Client: The target is a YwqK family antitoxin from Pseudoxanthomonas: MVWQRFAISMEEVDANTGARESKFPSGELESRGNFIDGRQVGKHQRWHRNGRLFSEIEYKDGVMDGVIREWDESGQMTLCANLCSGEFHGKYRTWWNSGSLKEDGEFRMGKRVGKYVWYKSDGSVWRELDFPVDTSE

The starting design is an 80-residue minibinder: DDDEPLSPAERELVERIFRIMEANGADTDELEDALSEGSSAALVAVLARMRVAMANLPSDVFYEAKELLTELEEEIFRRR

Co-folded model of the target and the binder:
């Protein structure tokens, strides 16, 4: 028997700990996620009023850490990126609602690194920059 | 080069986003800097930061702010 598991489940559940939901005034599910001591943990989701997913964001101790994804009302992905300690870190891509690429690049702790491209909605390049790849400072 | 001044429509959208963020304690420092510079390029550069700053907005303003951000992006890139 896992005593630690029983001890946790028998301890008083803090009103600020556990799974939570919110709903639009009209009653549809708006958000869902887990909290420990009032701080977001794990995957937090929000929905469009039409019932399709708006976003998924991973949290650790109330801070965005992991993957963020967003979708428009049609279900088209509009953002997929990586965060570490509240800052973008890793691949970063966004899309127009048509599904064509809008931004494509990489971040290191909140700063763009390497080649970063912004596209127009017709698919042509609007701007391309090459940022320093210096993670030391 | 595409370093254009912000149009009146772009400025209005940015200012509405700024007011929502400021009123709800979101970090507006980089957005203020981009507005002071006043160019489309400066604003586009800070959009990623704005997405992070908006993540924990209260539900009653979160969807409005995200919709305004989408409108802003469309306005900036539509003319290009």
């Amino acid at each position: 028997m896992v005593w630690q598991r029983f001890a946790i489940s028998m301890e008083e559940v803090d009103a600020n700990t556990g799974a939570r939901e919110s709903k639009f005034p009209s009653g549809e599910l708006e958000s869902r996620g887990n909290f420990i001591d009032g701080r977001q943990v794990g995957k937090h989701q929000r929905w469009h009023r039409n019932g399709r997913l708006f976003s998924e964001i991973e949290y650790k101790d109330g801070v965005m850490d992991g993957v963020i994804r967003e979708w428009d009302e049609s279900g088209q992905m509009t953002l997929c990126a990586n965060l570490c300690s509240g800052e973008f870190h890793g691949k970063y891509r966004t899309w127009w609602n048509s599904g064509s690429l809008k931004e494509d690049g990489e971040f290191r702790m909140g700063k763009r690194v390497g080649k970063y491209v912004w596209y127009k909605s017709d698919g042509s390049v609007w701007r391309e920059l090459d940022f320093p790849v210096d993670t030391s400072e | 080069d595409d370093d254009e001044p912000l149009s009146p429509a772009e400025r209005e959208l940015v200012e509405r986003i700024f007011r929502i963020m400021e009123a709800n304690g979101a970090d507006t420092d980089e957005l203020e800097d981009a507005l002071s510079e006043g160019s489309s390029a400066a604003l586009v550069a800070v959009l990623a930061r704005m997405r992070v700053a908006m993540a924990n907005l209260p539900s009653d303003v979160f969807y409005e702010a995200k919709e305004l951000l989408t409108e802003l992006e469309e306005e900036i890139f539509r003319r290009r």

Where does it sit?

Consultant: Binder helices 3 and 4 lie across the target's strands and loops, where aromatics such as Phe54, Phe88, Trp96 and Trp126 mix with charged residues. Every structure and outcome here is computed rather than measured.

Client: Does the first trial, Asp2Pro, Val44Ala and Phe77Leu, retain, exceed or fall short of the starting design's binding?

Consultant: It falls far short in the prediction. Binder Pro2 gains packing on target Trp126 and Arg127, and Leu77 still meets target Trp96 and Trp126. But Ala44 in helix 3 gives up valine's packing on target Trp118 and Trp126. Lost hydrophobic coverage may matter, though no mutation is isolated.

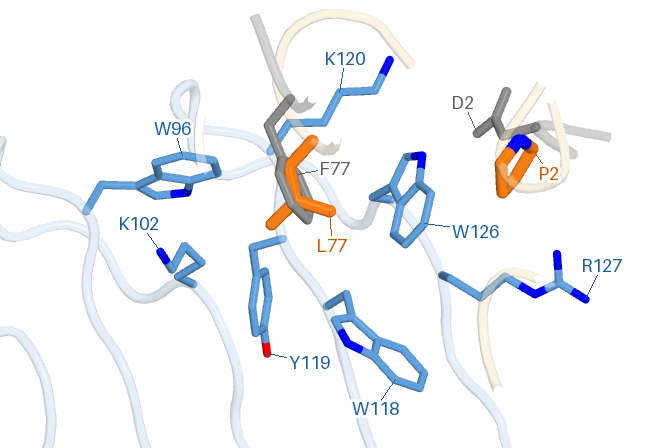
Phe77Leu and Asp2Pro near target Trp96, Trp126 and Arg127, with old side chains gray, new ones orange and target residues blue. These views use one predicted model apiece and draw its polar contacts as dashes; a bond that most other predictions lack is treated as absent in the text.

Client: Characterise the binding outcome of Phe62Gln.

Consultant: Improved predicted binding, making this the running best. Position 62 in helix 4 stays against target Phe54 but leaves target Arg46. Binder Ser59 gains contacts with target Phe24 and Glu30, and binder Asp2 pairs with target Arg127. Other contacts disappear, but removing the ring may let the helix settle better.

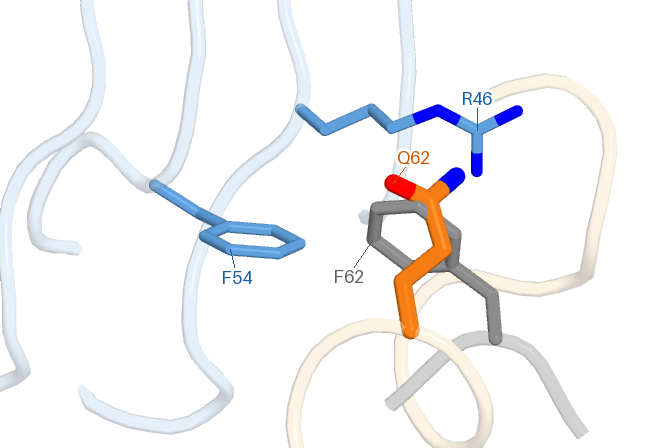
Phe62Gln beside target Arg46 and Phe54.

Client: Assess whether Arg51Lys with Gln62Glu damages binding.

Consultant: It doesn't; predicted binding is about the same, and neither is kept. Binder Lys51 trades arginine's proximity to positive target Lys102 for a hydrogen bond to target Tyr92. Binder Glu62 forms a salt bridge with target Arg46 but approaches negative target Glu70, so attraction and repulsion may cancel.

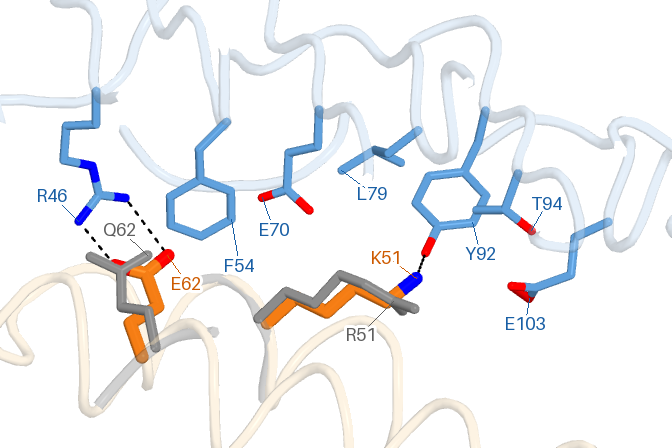
Arg51Lys and Gln62Glu among target Arg46, Phe54, Glu70 and Tyr92.

Client: Is binding better after Phe77Leu alone, or not?

Consultant: It's predicted to be far worse. The binder's ring, late in helix 4, touches target Trp96, Trp118, Tyr119, Lys120 and Trp126, whereas leucine reaches only Trp96 and Trp126. This particular design appears to depend on that broad aromatic contact, so Phe77 stays.

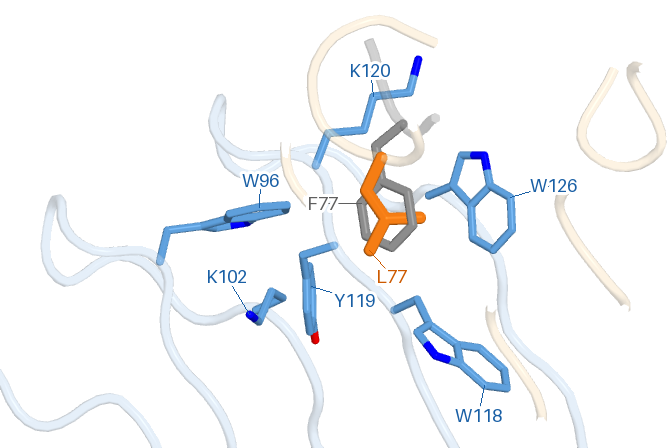
Phe77Leu among target Trp96, Trp118, Tyr119, Lys120 and Trp126.

Client: Does Glu73Asp with Glu74Trp retain, exceed or fall short of the running best?

Consultant: Its predicted binding falls short. In helix 4, the shorter Asp73 loses the salt bridge to target Lys102 and instead engages target Arg112 and Trp118. Binder Trp74 lies against target Trp96 and Trp126 but loses a hydrogen bond to target Ser121. The binder shifts and its Val44 leaves the target's tryptophans, which may outweigh the gains.

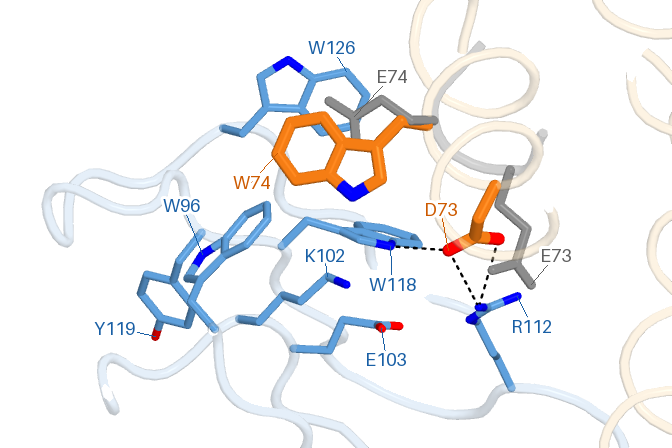
Glu73Asp and Glu74Trp near target Trp96, Lys102, Arg112 and Trp126, with the old binder laid onto the new pose.

Client: What is the binding outcome of Asp2Leu with Val52Glu?

Consultant: Severely impaired predicted binding, with no reliable placement of the binder. Its Val52 normally rests on target Met64 and Phe88, a greasy patch where burying a charge is probably costly. Leucine at binder position 2 also cannot form the salt bridge to target Arg127. Either could contribute.

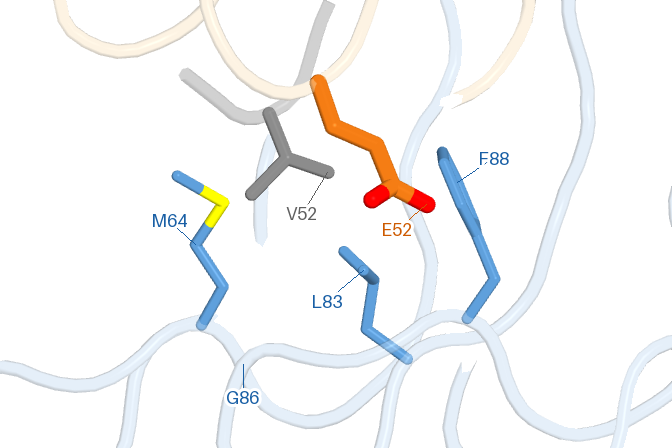
Val52Glu near target Met64, Leu83 and Phe88, with the variant laid onto the earlier pose.

Client: Do Ser59Leu, Tyr63Lys and Phe77Leu together damage binding?

Consultant: They do; predicted binding suffers greatly. Binder Leu59 cannot make serine's side-chain hydrogen bonds to target Glu30 and Arg46. Binder Lys63 pairs with target Glu73 but loses tyrosine's packing on target His48 and Phe54, while binder Leu77 meets only target Trp118 and Trp126. Both ends of helix 4 seem to loosen.

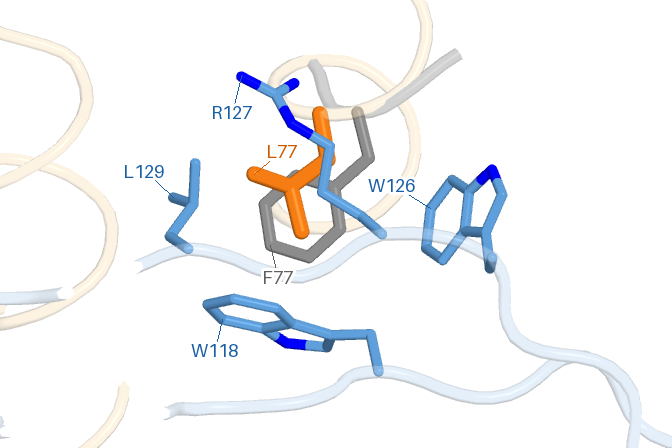
Phe77Leu near target Trp118 and Trp126, with the old binder laid onto the new pose.

Client: Is binding better after Leu57Glu, or not?

Consultant: No, it's predicted to be worse. This binder loop residue loses its backbone hydrogen bond to target Arg46 and now only grazes it. Binder Ser59 and Asp60 lose contacts too, suggesting a disturbed approach to helix 4. A nearby opposite charge doesn't guarantee a salt bridge.

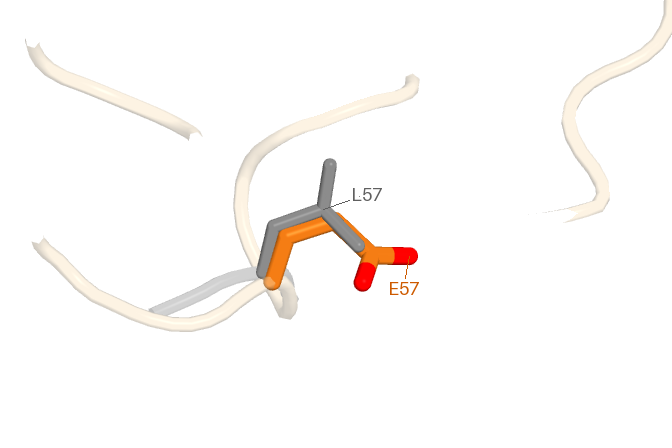
Leu57Glu, with no target residue close enough to be drawn.

Client: Determine whether Arg79Pro retains, exceeds or falls short of the running best's binding.

Consultant: It roughly retains it in the prediction, and isn't adopted. Binder Arg79 has no steady partner on the target, and proline merely brushes target Lys120. Proline usually disrupts helices, but this close to the chain's end there is probably little to disrupt.

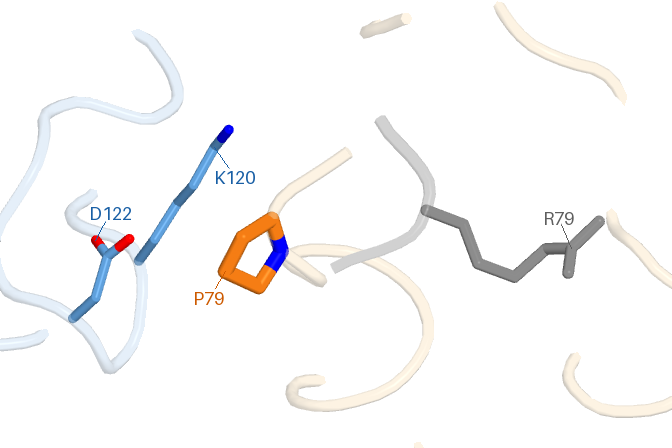
Arg79Pro near target Lys120 and Asp122, with the old binder laid onto the new pose.

Client: Characterise the outcome of Asp2Val with Ser59Pro.

Consultant: Impaired predicted binding. Binder Val2 touches target Trp126 and Arg127 but forfeits the salt bridge. Binder Pro59 rests against target Glu30 and Arg46 without serine's hydrogen bonds, and neighbouring Asp60 loses its pairing with target Arg49. The new packing apparently doesn't repay these polar losses.

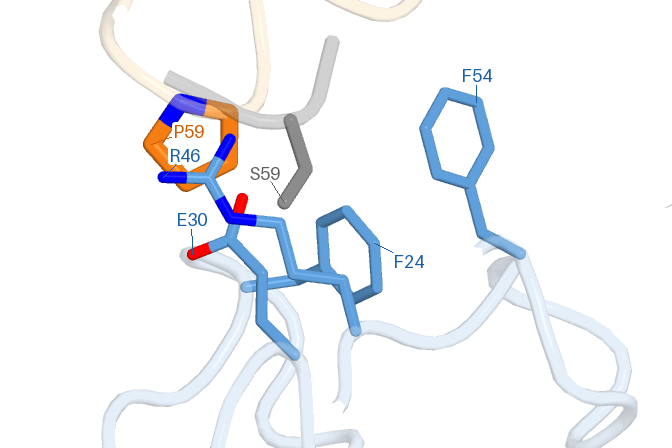
Ser59Pro among target Phe24, Glu30, Arg46 and Phe54.

Client: Assess whether Arg49Ala with Val52Leu damages binding.

Consultant: It doesn't; modelled binding is about level, so neither is carried forward. In helix 3, Ala49 loses a salt bridge to target Glu87, while the longer Leu52 reaches target Leu83 as well as Met64 and Phe88. The effects may offset each other, or both may be small.

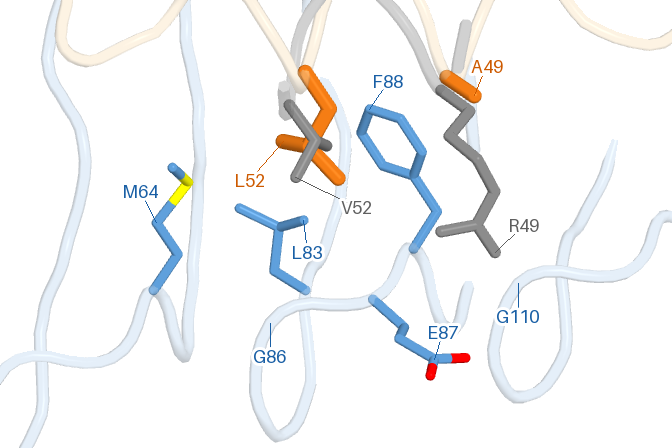
Val52Leu and Arg49Ala near target Met64, Leu83, Glu87 and Phe88.

Client: Is binding better after Ala45Val, or not?

Consultant: Not better; it's predicted to be essentially unchanged, and alanine stays. This helix 3 residue bonds to target Arg112 through its backbone, which valine also does, so the side chain seems to matter little in this swap.

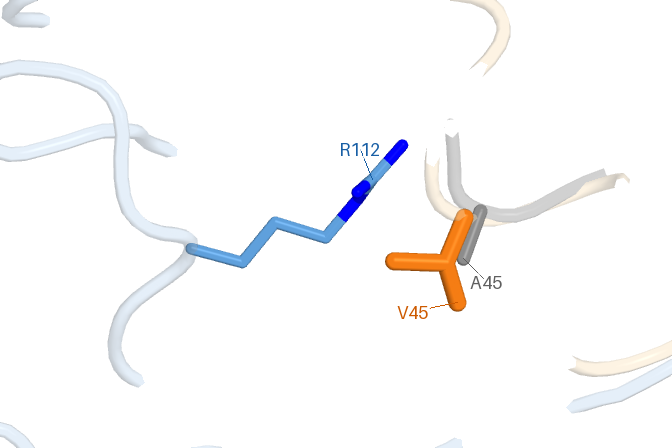
Ala45Val beside target Arg112.

Client: Does Asp60Tyr with Phe77Ser retain, exceed or fall short of the running best?

Consultant: It falls far short in predicted binding. Binder Tyr60 loses aspartate's contact with target Phe24 and its salt bridge to target Arg49. Small, polar Ser77 keeps only Trp96 from the target's aromatic cluster. Both losses plausibly hurt.

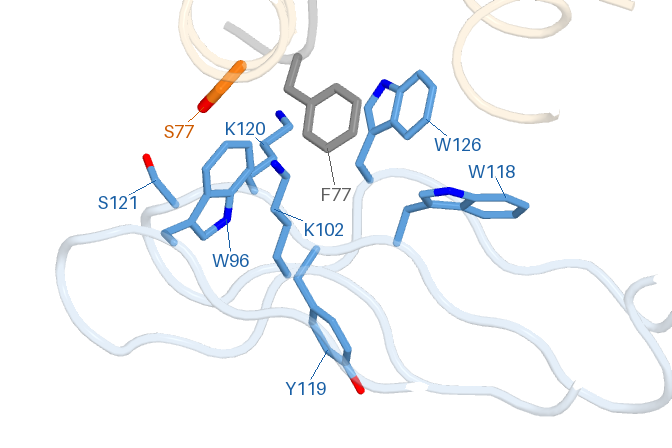
Phe77Ser among target Trp96, Trp118, Tyr119 and Trp126.

Client: Characterise the binding outcome of Ala48Val, Asp60Phe and Glu73Ala.

Consultant: Greatly impaired predicted binding, with no dependable pose to inspect. Binder Ala48 ordinarily fits against target Phe88 and Tyr92, where valine might crowd. The other mutations remove the charges that pair with target Arg49 and Lys102. The trial can't separate these explanations.

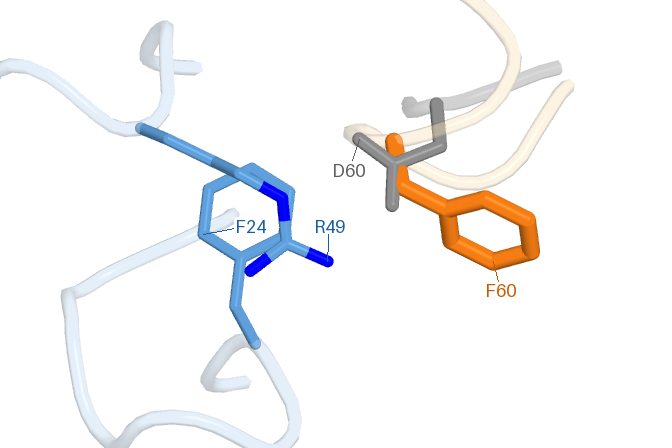
Asp60Phe near target Phe24 and Arg49, with the variant laid onto the earlier pose.

Client: Do Arg49His, Val52Leu and Glu73Gln damage binding?

Consultant: They don't; predicted binding improves, and all three join Phe62Gln in the running best. Binder His49 replaces the salt bridge to target Glu87 with a hydrogen bond to the backbone of target Gly110, and binder Leu52 again reaches target Leu83. Neutral Gln73 hydrogen-bonds to target Lys102 without putting a negative charge beside target Glu103. That relief may help, but the credit belongs to the combination.

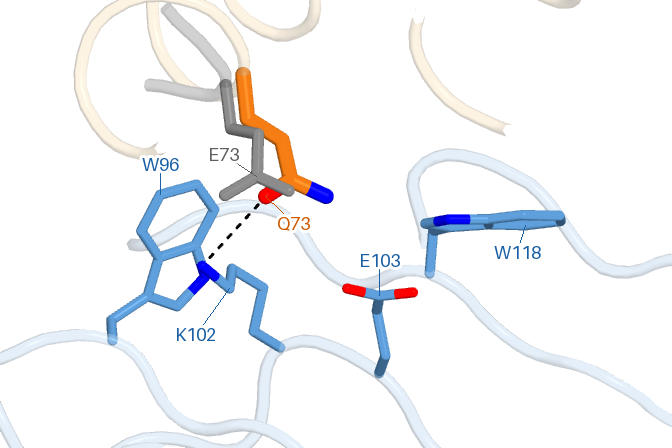
Glu73Gln among target Trp96, Lys102, Glu103 and Trp118.

Client: Is binding better after Ser59Tyr with Phe77Leu, or not?

Consultant: Better, yes, in the prediction, and both are kept. Binder Tyr59 gives up bonds to target Glu30 and Arg46, but spreads over target Phe24, His48, Arg49 and Phe54 and hydrogen-bonds to that histidine. Binder Tyr63 and Lys66 gain hydrogen bonds too. Binder Leu77 keeps only target Lys120 and Trp126. Since Phe77Leu alone does badly in an earlier design, tyrosine may be compensating, although the intervening mutations could also make leucine more acceptable.

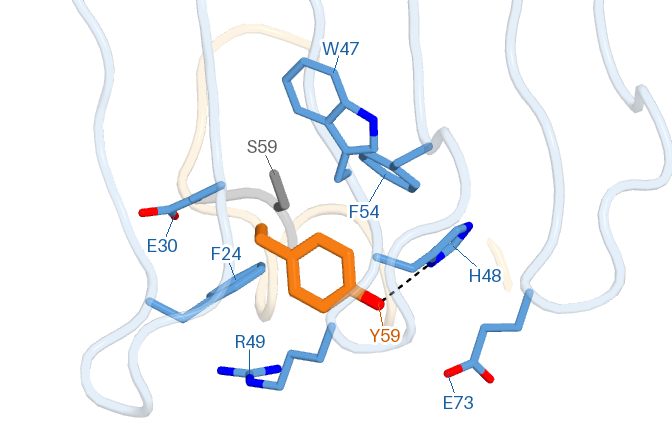
Ser59Tyr among target Phe24, Glu30, His48, Arg49 and Phe54.

Client: Which design is best overall?

Consultant: The one carrying Arg49His, Val52Leu, Ser59Tyr, Phe62Gln, Glu73Gln and Phe77Leu. It is predicted to bind far better than the start, with a confidently modelled interface: DDDEPLSPAERELVERIFRIMEANGADTDELEDALSEGSSAALVAVLAHMRLAMANLPYDVQYEAKELLTELQEEILRRR

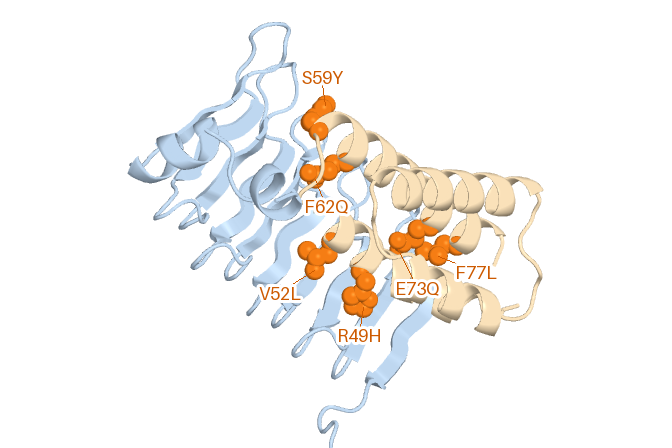
The whole final complex, with the target pale blue, the binder pale orange and side chains that differ from the start as orange spheres.

Client: What does this target want from a binder?

Consultant: On helix 3, the predictions favor hydrophobic side chains: Val44 against target Trp118 and Trp126, small Ala48 against target Tyr92, and leucine or valine at 52 against target Phe88.

On helix 4, they favor tyrosines at 59 and 63 around target His48, and glutamine over phenylalanine at 62, the only gain isolated by a single mutation. Binder Asp60 and Lys66 complement target Arg49 and Glu70, while neutral, polar Gln73 suits the opposite charges of target Lys102 and Glu103. Binder position 77 appears to need hydrophobic bulk, with leucine succeeding only in the final combination.

They argue against glutamate at binder position 57 and against shrinking Phe77 by itself. More tentatively, since these mutations come in groups, avoid charging binder position 52, trimming its Val44, putting leucine or proline at 59, or removing the salt bridges of its Asp2 and Asp60.